User: The target is a bacterial cold shock domain-containing protein: MAELKDGKIKWFDEKKGYGFIIDENDDLIFLHFSAVPTGEIKNLKSGTPVKFNSELDGEVLRAKDVTFN

The starting nanobody, numbered sequentially like the target, is: EVQLLESGGGLVQPGGSLRLSCAASGRTRSLAAMGWFRQAPGKGREFVATIPLAVGTTYYGDSVKGRFTISRDNSKNTAYLQMNSLRAEDTAVYYCAALKEEYDGEVREEEVDYWGQGTQVTVSS

The two are predicted to dock like this:
């Protein structure tokens, strides 16, 4: 299993159902609400540390398996 | 950093079409959106269009709605501006813009993080 990456919630818009994680290299990772455990959606405040997997879709990194401390 | 390279400008007759391209290179994964502005002689820089690089809505300035279409190629970090039904008032230097933030609506000049060098579009009979 690949090592989880470190990042922070840059922003998340509950009306749109998506936002971005920003990683330690300032890369943007697209965050759809489906990548977040149901009980953790309330934790999507800007600046919140997360661990995550990502996958590449074209040139866009998409978050998977987002976890919180 | 991000570098932006525009191409496709030129001279065209009223009613004609041009397609502008903007290739982004460098730290392109820091970008949320790309877009176009233009500057006519003696005027400030005017918003033309934006497109988000992942998911979201395109936006257009009122003066170009219905005539211009912004698009992108996800595999190339490239944005395109298809300009149809061109008019003399479309004559301007067109600047590619890149943004680290996503905006809902028209983008102000001061919100742009990276600029291209511009490409001249001249519409003249």
């Amino acid at each position: 299993m690949a090592e989880l990456k470190d990042g922070k919630i840059k922003w998340f818009d509950e009306k749109k159902g998506y936002g971005f994680i920003i990683d330690e290299n300032d890369d943007l990772i697209f965050l759809h609400f489906s990548a977040v455990p149901t009980g953790e959606i309330k934790n999507l405040k800007s600046g919140t540390p997360v661990k995550f997997n990502s996958e590449l879709d074209g040139e866009v990194l998409r978050a998977k398996d987002v976890t919180f401390n | 950093e991000v570098q932006l390279l525009e191409s496709g400008g030129g001279l065209v007759q009223p009613g004609g079409s041009l397609r502008l391209s903007c290739a982004a290179s460098g730290r392109t994964r820091s970008l949320a959106a790309m877009g176009w502005f233009r500057q006519a002689p003696g005027k400030g820089r005017e918003f033309v269009a934006t497109i988000p690089l992942a998911v979201g809505t395109t936006y257009y300035g009122d003066s170009v709605k219905g005539r211009f279409t912004i698009s992108r190629d996800n595999s190339k970090n490239t944005a395109y501006l298809q300009m149809n039904s061109l008019r003399a008032e479309d004559t301007a230097v067109y600047y590619c813009a890149a943004l680290k933030e996503e905006y809902d609506g028209e983008v102000r000049e001061e919100e742009v993080d990276y600029w291209g060098q511009g490409t001249q579009v001249t519409v003249s009979s």

Model: All structures and binding effects here are computed, not measured.

User: Is the binder improved by mutating serine 30 to threonine, in CDR1?

Model: It appears so; predicted binding improves. Ser30 only grazes the target's Asp26 and Leu28, whereas threonine rests against Asp26, perhaps helped by its extra methyl group. This candidate becomes the template, the design that further mutations build on.

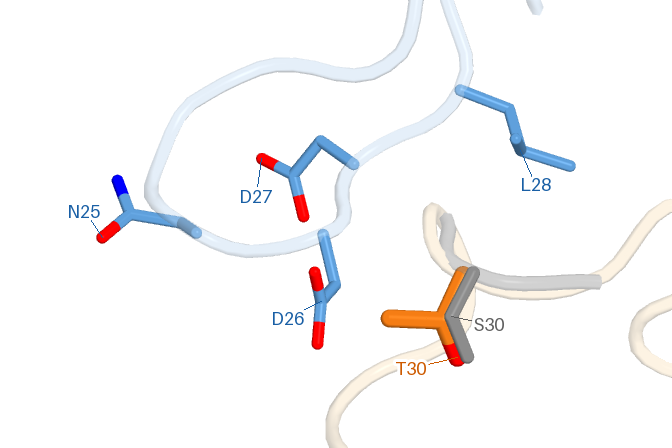
Serine 30 to threonine near Asp26 and Leu28, with the old side chain gray, the new one orange and target residues blue. The close-ups each come from a single predicted structure, whose polar contacts are dashed; some don't hold up in repeat predictions, and the text doesn't count them.

User: What does glutamate 102 to phenylalanine, in CDR3, do to binding?

Model: Decline, and a large predicted one. Glu102 lies against the target's Trp11, forms a salt bridge with Lys16 and hydrogen-bonds to Tyr18. Phenylalanine can make neither polar bond, which may explain why no reliable complex emerges.

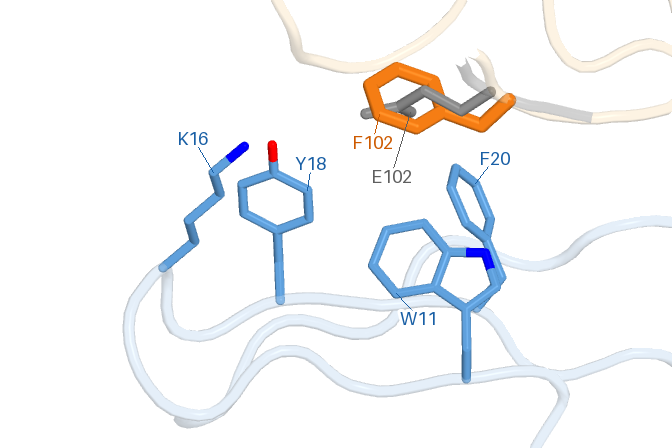
Glutamate 102 to phenylalanine, with the target's Trp11, Lys16, Tyr18 and Phe20.

User: Is arginine 29 to tyrosine, in CDR1, worth pursuing?

Model: No, it is predicted to bind far worse. Arg29 lies along the target's Asp27 and Leu61, and its backbone hydrogen-bonds to that of Leu28. Tyrosine leaves the placement uncertain; a rigid ring may fit poorly where a flexible chain lies.

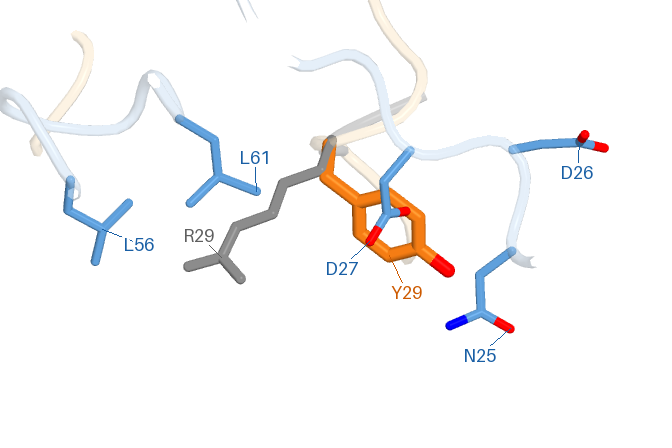
Arginine 29 to tyrosine, overlaid on the template's pose near the target's Asp27 and Leu61.

User: Does leucine 31 to threonine, in CDR1, improve the binder?

Model: It appears not; predicted binding hardly changes. Both residues only brush the target's Leu28, so there is probably little to gain or lose. The template keeps leucine.

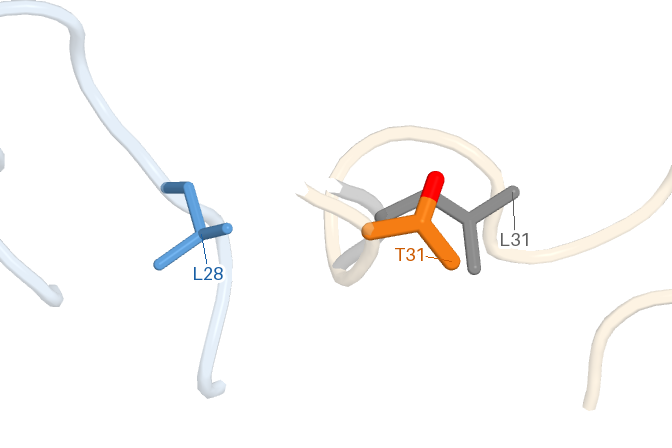
Leucine 31 to threonine beside the target's Leu28.

User: What is the effect of combining alanine 32 to glycine in CDR1 with glutamate 101 to leucine and aspartate 104 to phenylalanine in CDR3?

Model: A steep predicted decline, with no dependable binding mode. Ala32 only skims the target's Leu28, but Glu101 and Asp104 form salt bridges with its Lys10 and Lys16. Hydrophobic replacements cannot do that, a plausible cause, though no mutation is isolated.

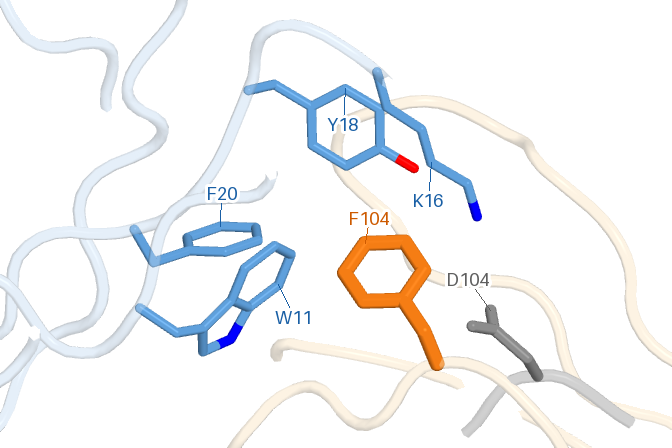
Aspartate 104 to phenylalanine, with the target's Trp11, Lys16, Tyr18 and Phe20.

User: Is leucine 53 to aspartate with valine 55 to leucine, both in CDR2, worth pursuing?

Model: No, expected binding is far worse. Leu53 grazes the target's Val60, while Val55 sits against Phe30 and hydrogen-bonds through its backbone to Tyr18. The candidate has no convincing placement; either the new charge or the longer side chain could be responsible.

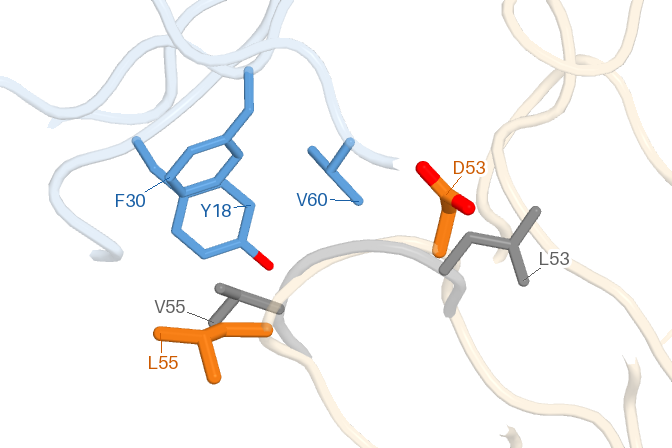
Leucine 53 to aspartate and valine 55 to leucine, overlaid on the template's pose near the target's Tyr18, Phe30 and Val60.

User: Is the binder improved by leucine 53 to phenylalanine with glutamate 101 to aspartate?

Model: It appears so; modelled binding improves. Phe53, like leucine, only brushes the target's Val60. Asp101 keeps the Lys10 salt bridge and adds a hydrogen bond to Trp11, although the binder's Glu102 loses its bridge to Lys16. The shorter acid may be better placed, but the credit belongs to the pair, and both enter the template.

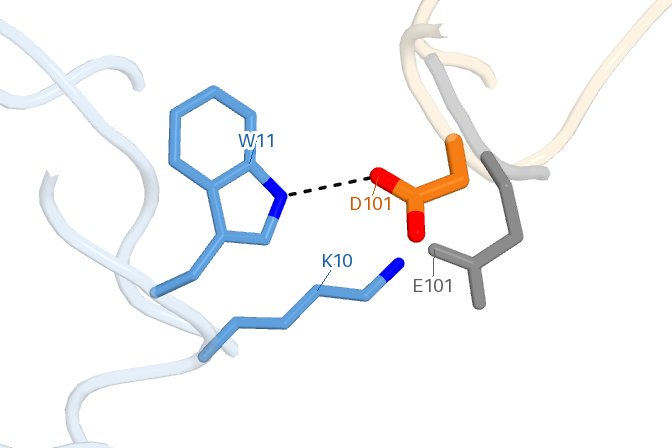
Glutamate 101 to aspartate beside the target's Lys10 and Trp11.

User: What follows from aspartate 101 to arginine with glutamate 102 to phenylalanine?

Model: Decline, predicted to be severe, with no trustworthy complex. The acids that bond to the target's Lys10, Trp11 and Tyr18 are gone, and arginine may repel Lys10. Phe102 is already damaging alone, so arginine's share is unknown.

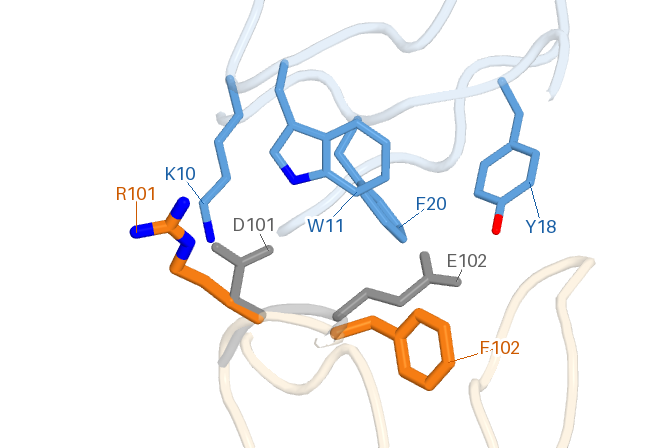
Aspartate 101 to arginine and glutamate 102 to phenylalanine, overlaid on the template's pose near the target's Lys10, Trp11 and Tyr18.

User: Is valine 55 to isoleucine with glutamate 102 to aspartate worth pursuing?

Model: No, it is predicted to bind worse. Ile55 adds the target's Tyr18 to its Phe30 contact, and the binder's Asp101 settles against Trp11. Asp102 keeps its Trp11 contact and Tyr18 hydrogen bond but no longer lies against Tyr18. Glutamate's reach may matter, though isoleucine could also be at fault.

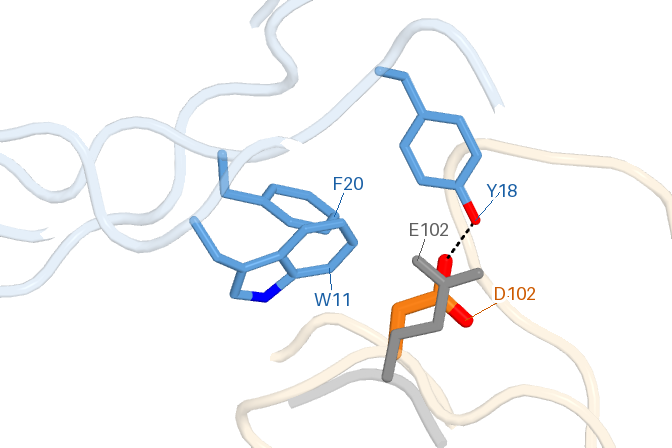
Glutamate 102 to aspartate, with the target's Trp11, Tyr18 and Phe20.

User: Do arginine 27 to isoleucine and leucine 31 to glutamine, both in CDR1, improve the binder?

Model: It appears not; predicted binding falls sharply and the placement becomes unreliable. Arg27 forms a salt bridge with the target's Asp27 and a hydrogen bond to the Asn25 backbone, which isoleucine's side chain cannot do. Leu31 only skims Leu28, so losing arginine is the likelier cause, though unproven.

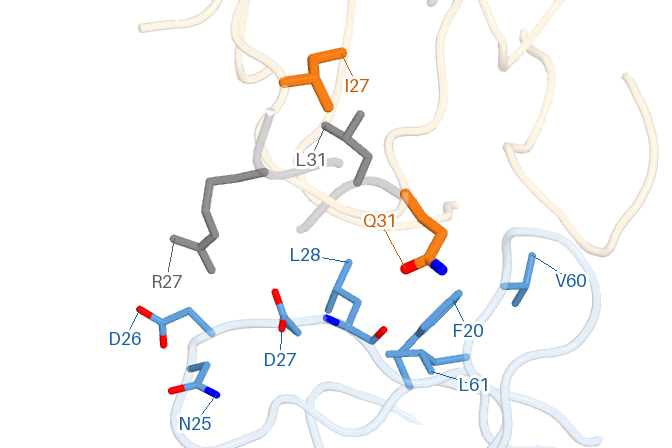
Arginine 27 to isoleucine and leucine 31 to glutamine, near the target's Asn25, Asp27 and Leu28.

User: What is the consequence of arginine 29 to proline, glycine 56 to asparagine in CDR2, and aspartate 101 to asparagine?

Model: A large predicted decline, with no credible complex. Proline lacks a backbone amide hydrogen, which could disrupt pairing with the target's Leu28. Asn101 lacks the charge for Lys10, and Asn56 adds bulk where glycine grazes Tyr18. Any of these could contribute.

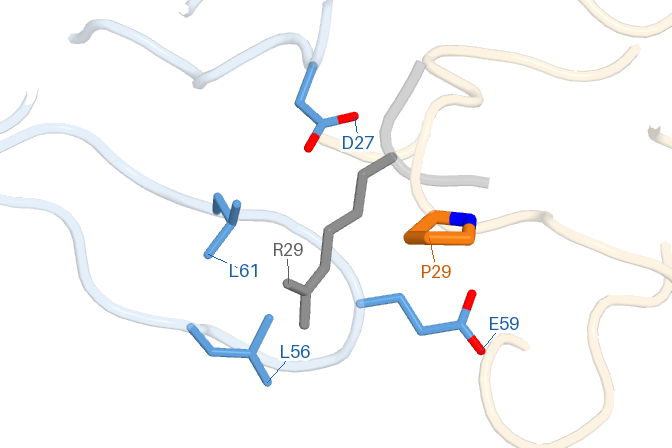
Arginine 29 to proline, with the target's Asp27, Leu56, Glu59 and Leu61.

User: Is arginine 29 to glutamate worth pursuing?

Model: No, computed binding is far worse, and the nanobody finds no clear position. Arginine lies against the target's Asp27 and Leu61, with Glu59 nearby, so a negative charge here is probably repelled.

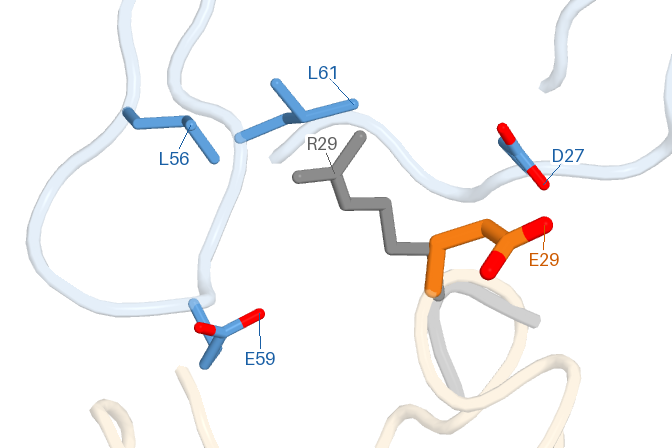
Arginine 29 to glutamate, overlaid on the template's pose near the target's Asp27, Glu59 and Leu61.

User: Is the binder improved by arginine 29 to alanine, threonine 30 to phenylalanine and aspartate 104 to asparagine?

Model: It appears not; predicted binding worsens greatly, leaving no reliable arrangement. Alanine is probably too short to cover the target's Asp27 and Leu61, phenylalanine may crowd Asp26, and asparagine cannot form the Lys16 salt bridge. Their effects cannot be separated.

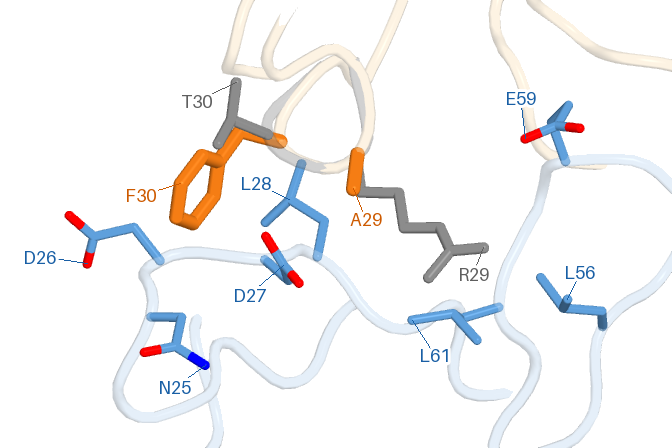
Arginine 29 to alanine and threonine 30 to phenylalanine, overlaid on the template's pose near the target's Asp26, Asp27 and Leu61.

User: What comes of proline 52 to phenylalanine, phenylalanine 53 to isoleucine and valine 55 to threonine, all in CDR2?

Model: Improvement, as predicted for the set together. Phe52 brushes the target's Tyr18, where proline has no lasting contact, and Ile53 still only grazes Val60. Thr55 rests on Tyr18 as well as Phe30, and the binder's Ala54 gains contact with Phe20. The loop may sit more snugly on this aromatic patch. All three join the template.

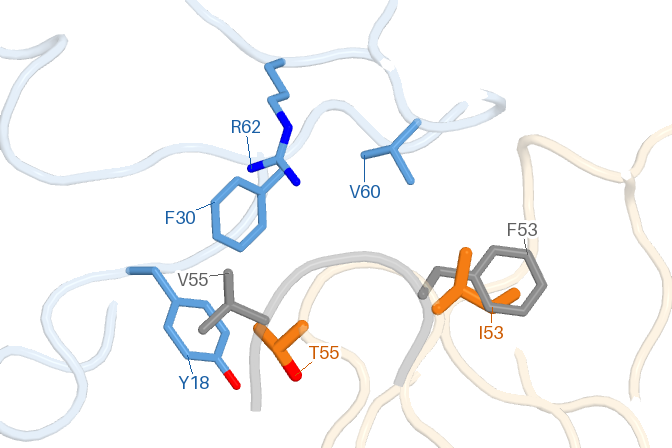
Phenylalanine 53 to isoleucine and valine 55 to threonine, near the target's Tyr18, Phe30 and Val60.

User: Is arginine 29 to histidine with threonine 30 to arginine and aspartate 101 to glycine worth pursuing?

Model: No, it is predicted to bind far worse. His29 keeps arginine's contacts and adds a hydrogen bond to the target's Glu59 backbone, while the binder's Phe52 settles against Trp11, Tyr18 and Phe20. However, Arg30 only skims Asp26 and its neighbours, and Gly101 gives up the bonds to Lys10 and Trp11. The binder's Glu102 also loses Tyr18, and its Ala54 loses Phe20. These losses seem to outweigh the gains.

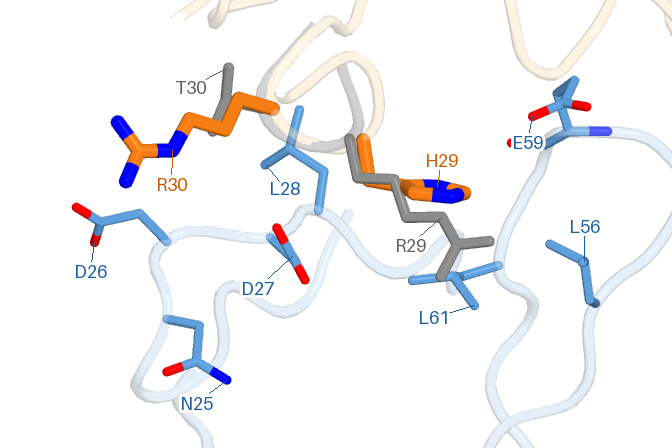
Arginine 29 to histidine and threonine 30 to arginine, near the target's Asp26, Asp27, Glu59 and Leu61.

User: Does arginine 29 to glutamine improve the binder?

Model: It appears not; expected binding is about the same. Glutamine loses the target's Leu61 but keeps the Asp27 contact and backbone pairing with Leu28. Positive charge therefore seems dispensable if the side chain is flexible and not acidic. The template keeps arginine.

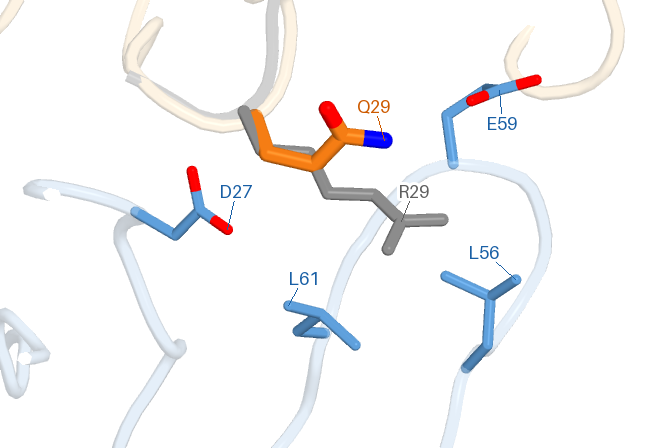
Arginine 29 to glutamine, with the target's Asp27, Leu56, Glu59 and Leu61.

User: What is the effect of leucine 31 to glycine with threonine 55 to serine?

Model: A large predicted decline, with no dependable placement. Serine lacks a methyl group that may help Thr55 nestle against the target's Tyr18 and Phe30. Leu31 only grazes Leu28, but glycine could loosen CDR1, so either mutation may matter.

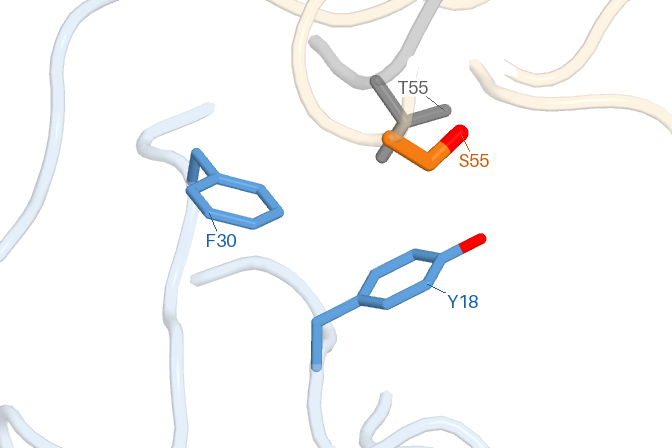
Threonine 55 to serine beside the target's Tyr18 and Phe30.

User: Which design is best overall, and what does this target want?

Model: The best carries Thr30, Phe52, Ile53, Thr55 and Asp101, and is predicted to bind far better than the start, with a confidently modelled interface: EVQLLESGGGLVQPGGSLRLSCAASGRTRTLAAMGWFRQAPGKGREFVATIFIATGTTYYGDSVKGRFTISRDNSKNTAYLQMNSLRAEDTAVYYCAALKDEYDGEVREEEVDYWGQGTQVTVSS

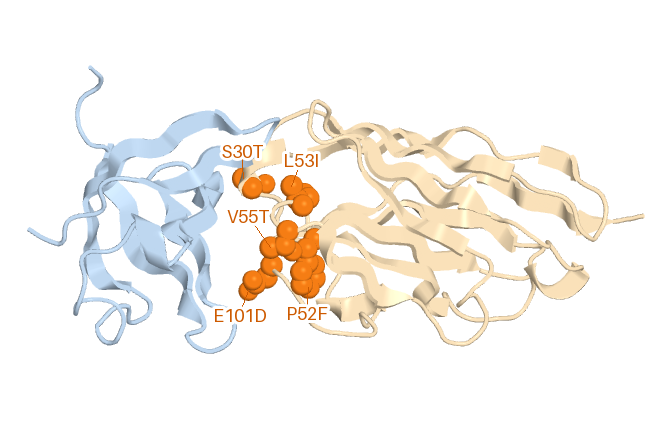
The whole complex, with the target pale blue, the binder pale orange and side chains that differ from the start as orange spheres.

The predictions favor an acidic CDR3: Asp101 for the target's Lys10 and Trp11, Asp104 for Lys16, and Glu102 lying across Trp11, Tyr18 and Phe20 while hydrogen-bonding to Tyr18. In CDR2, they favor compact Ala54 and Thr55 against the aromatic patch of Tyr18, Phe20 and Phe30, alongside Phe52 and Ile53.

In CDR1, they favor Arg27 for the target's Asp27, Thr30 against Asp26, and arginine or glutamine at 29, with its backbone paired to Leu28. The framework residues Asn74 and Asn77 also meet the target's Glu59.

They argue most directly against tyrosine or glutamate at binder position 29 and phenylalanine at 102. Removing Arg27 or the charges at 101 and 104, or shrinking Thr55, also looks unfavorable, though that evidence comes only from combined mutations.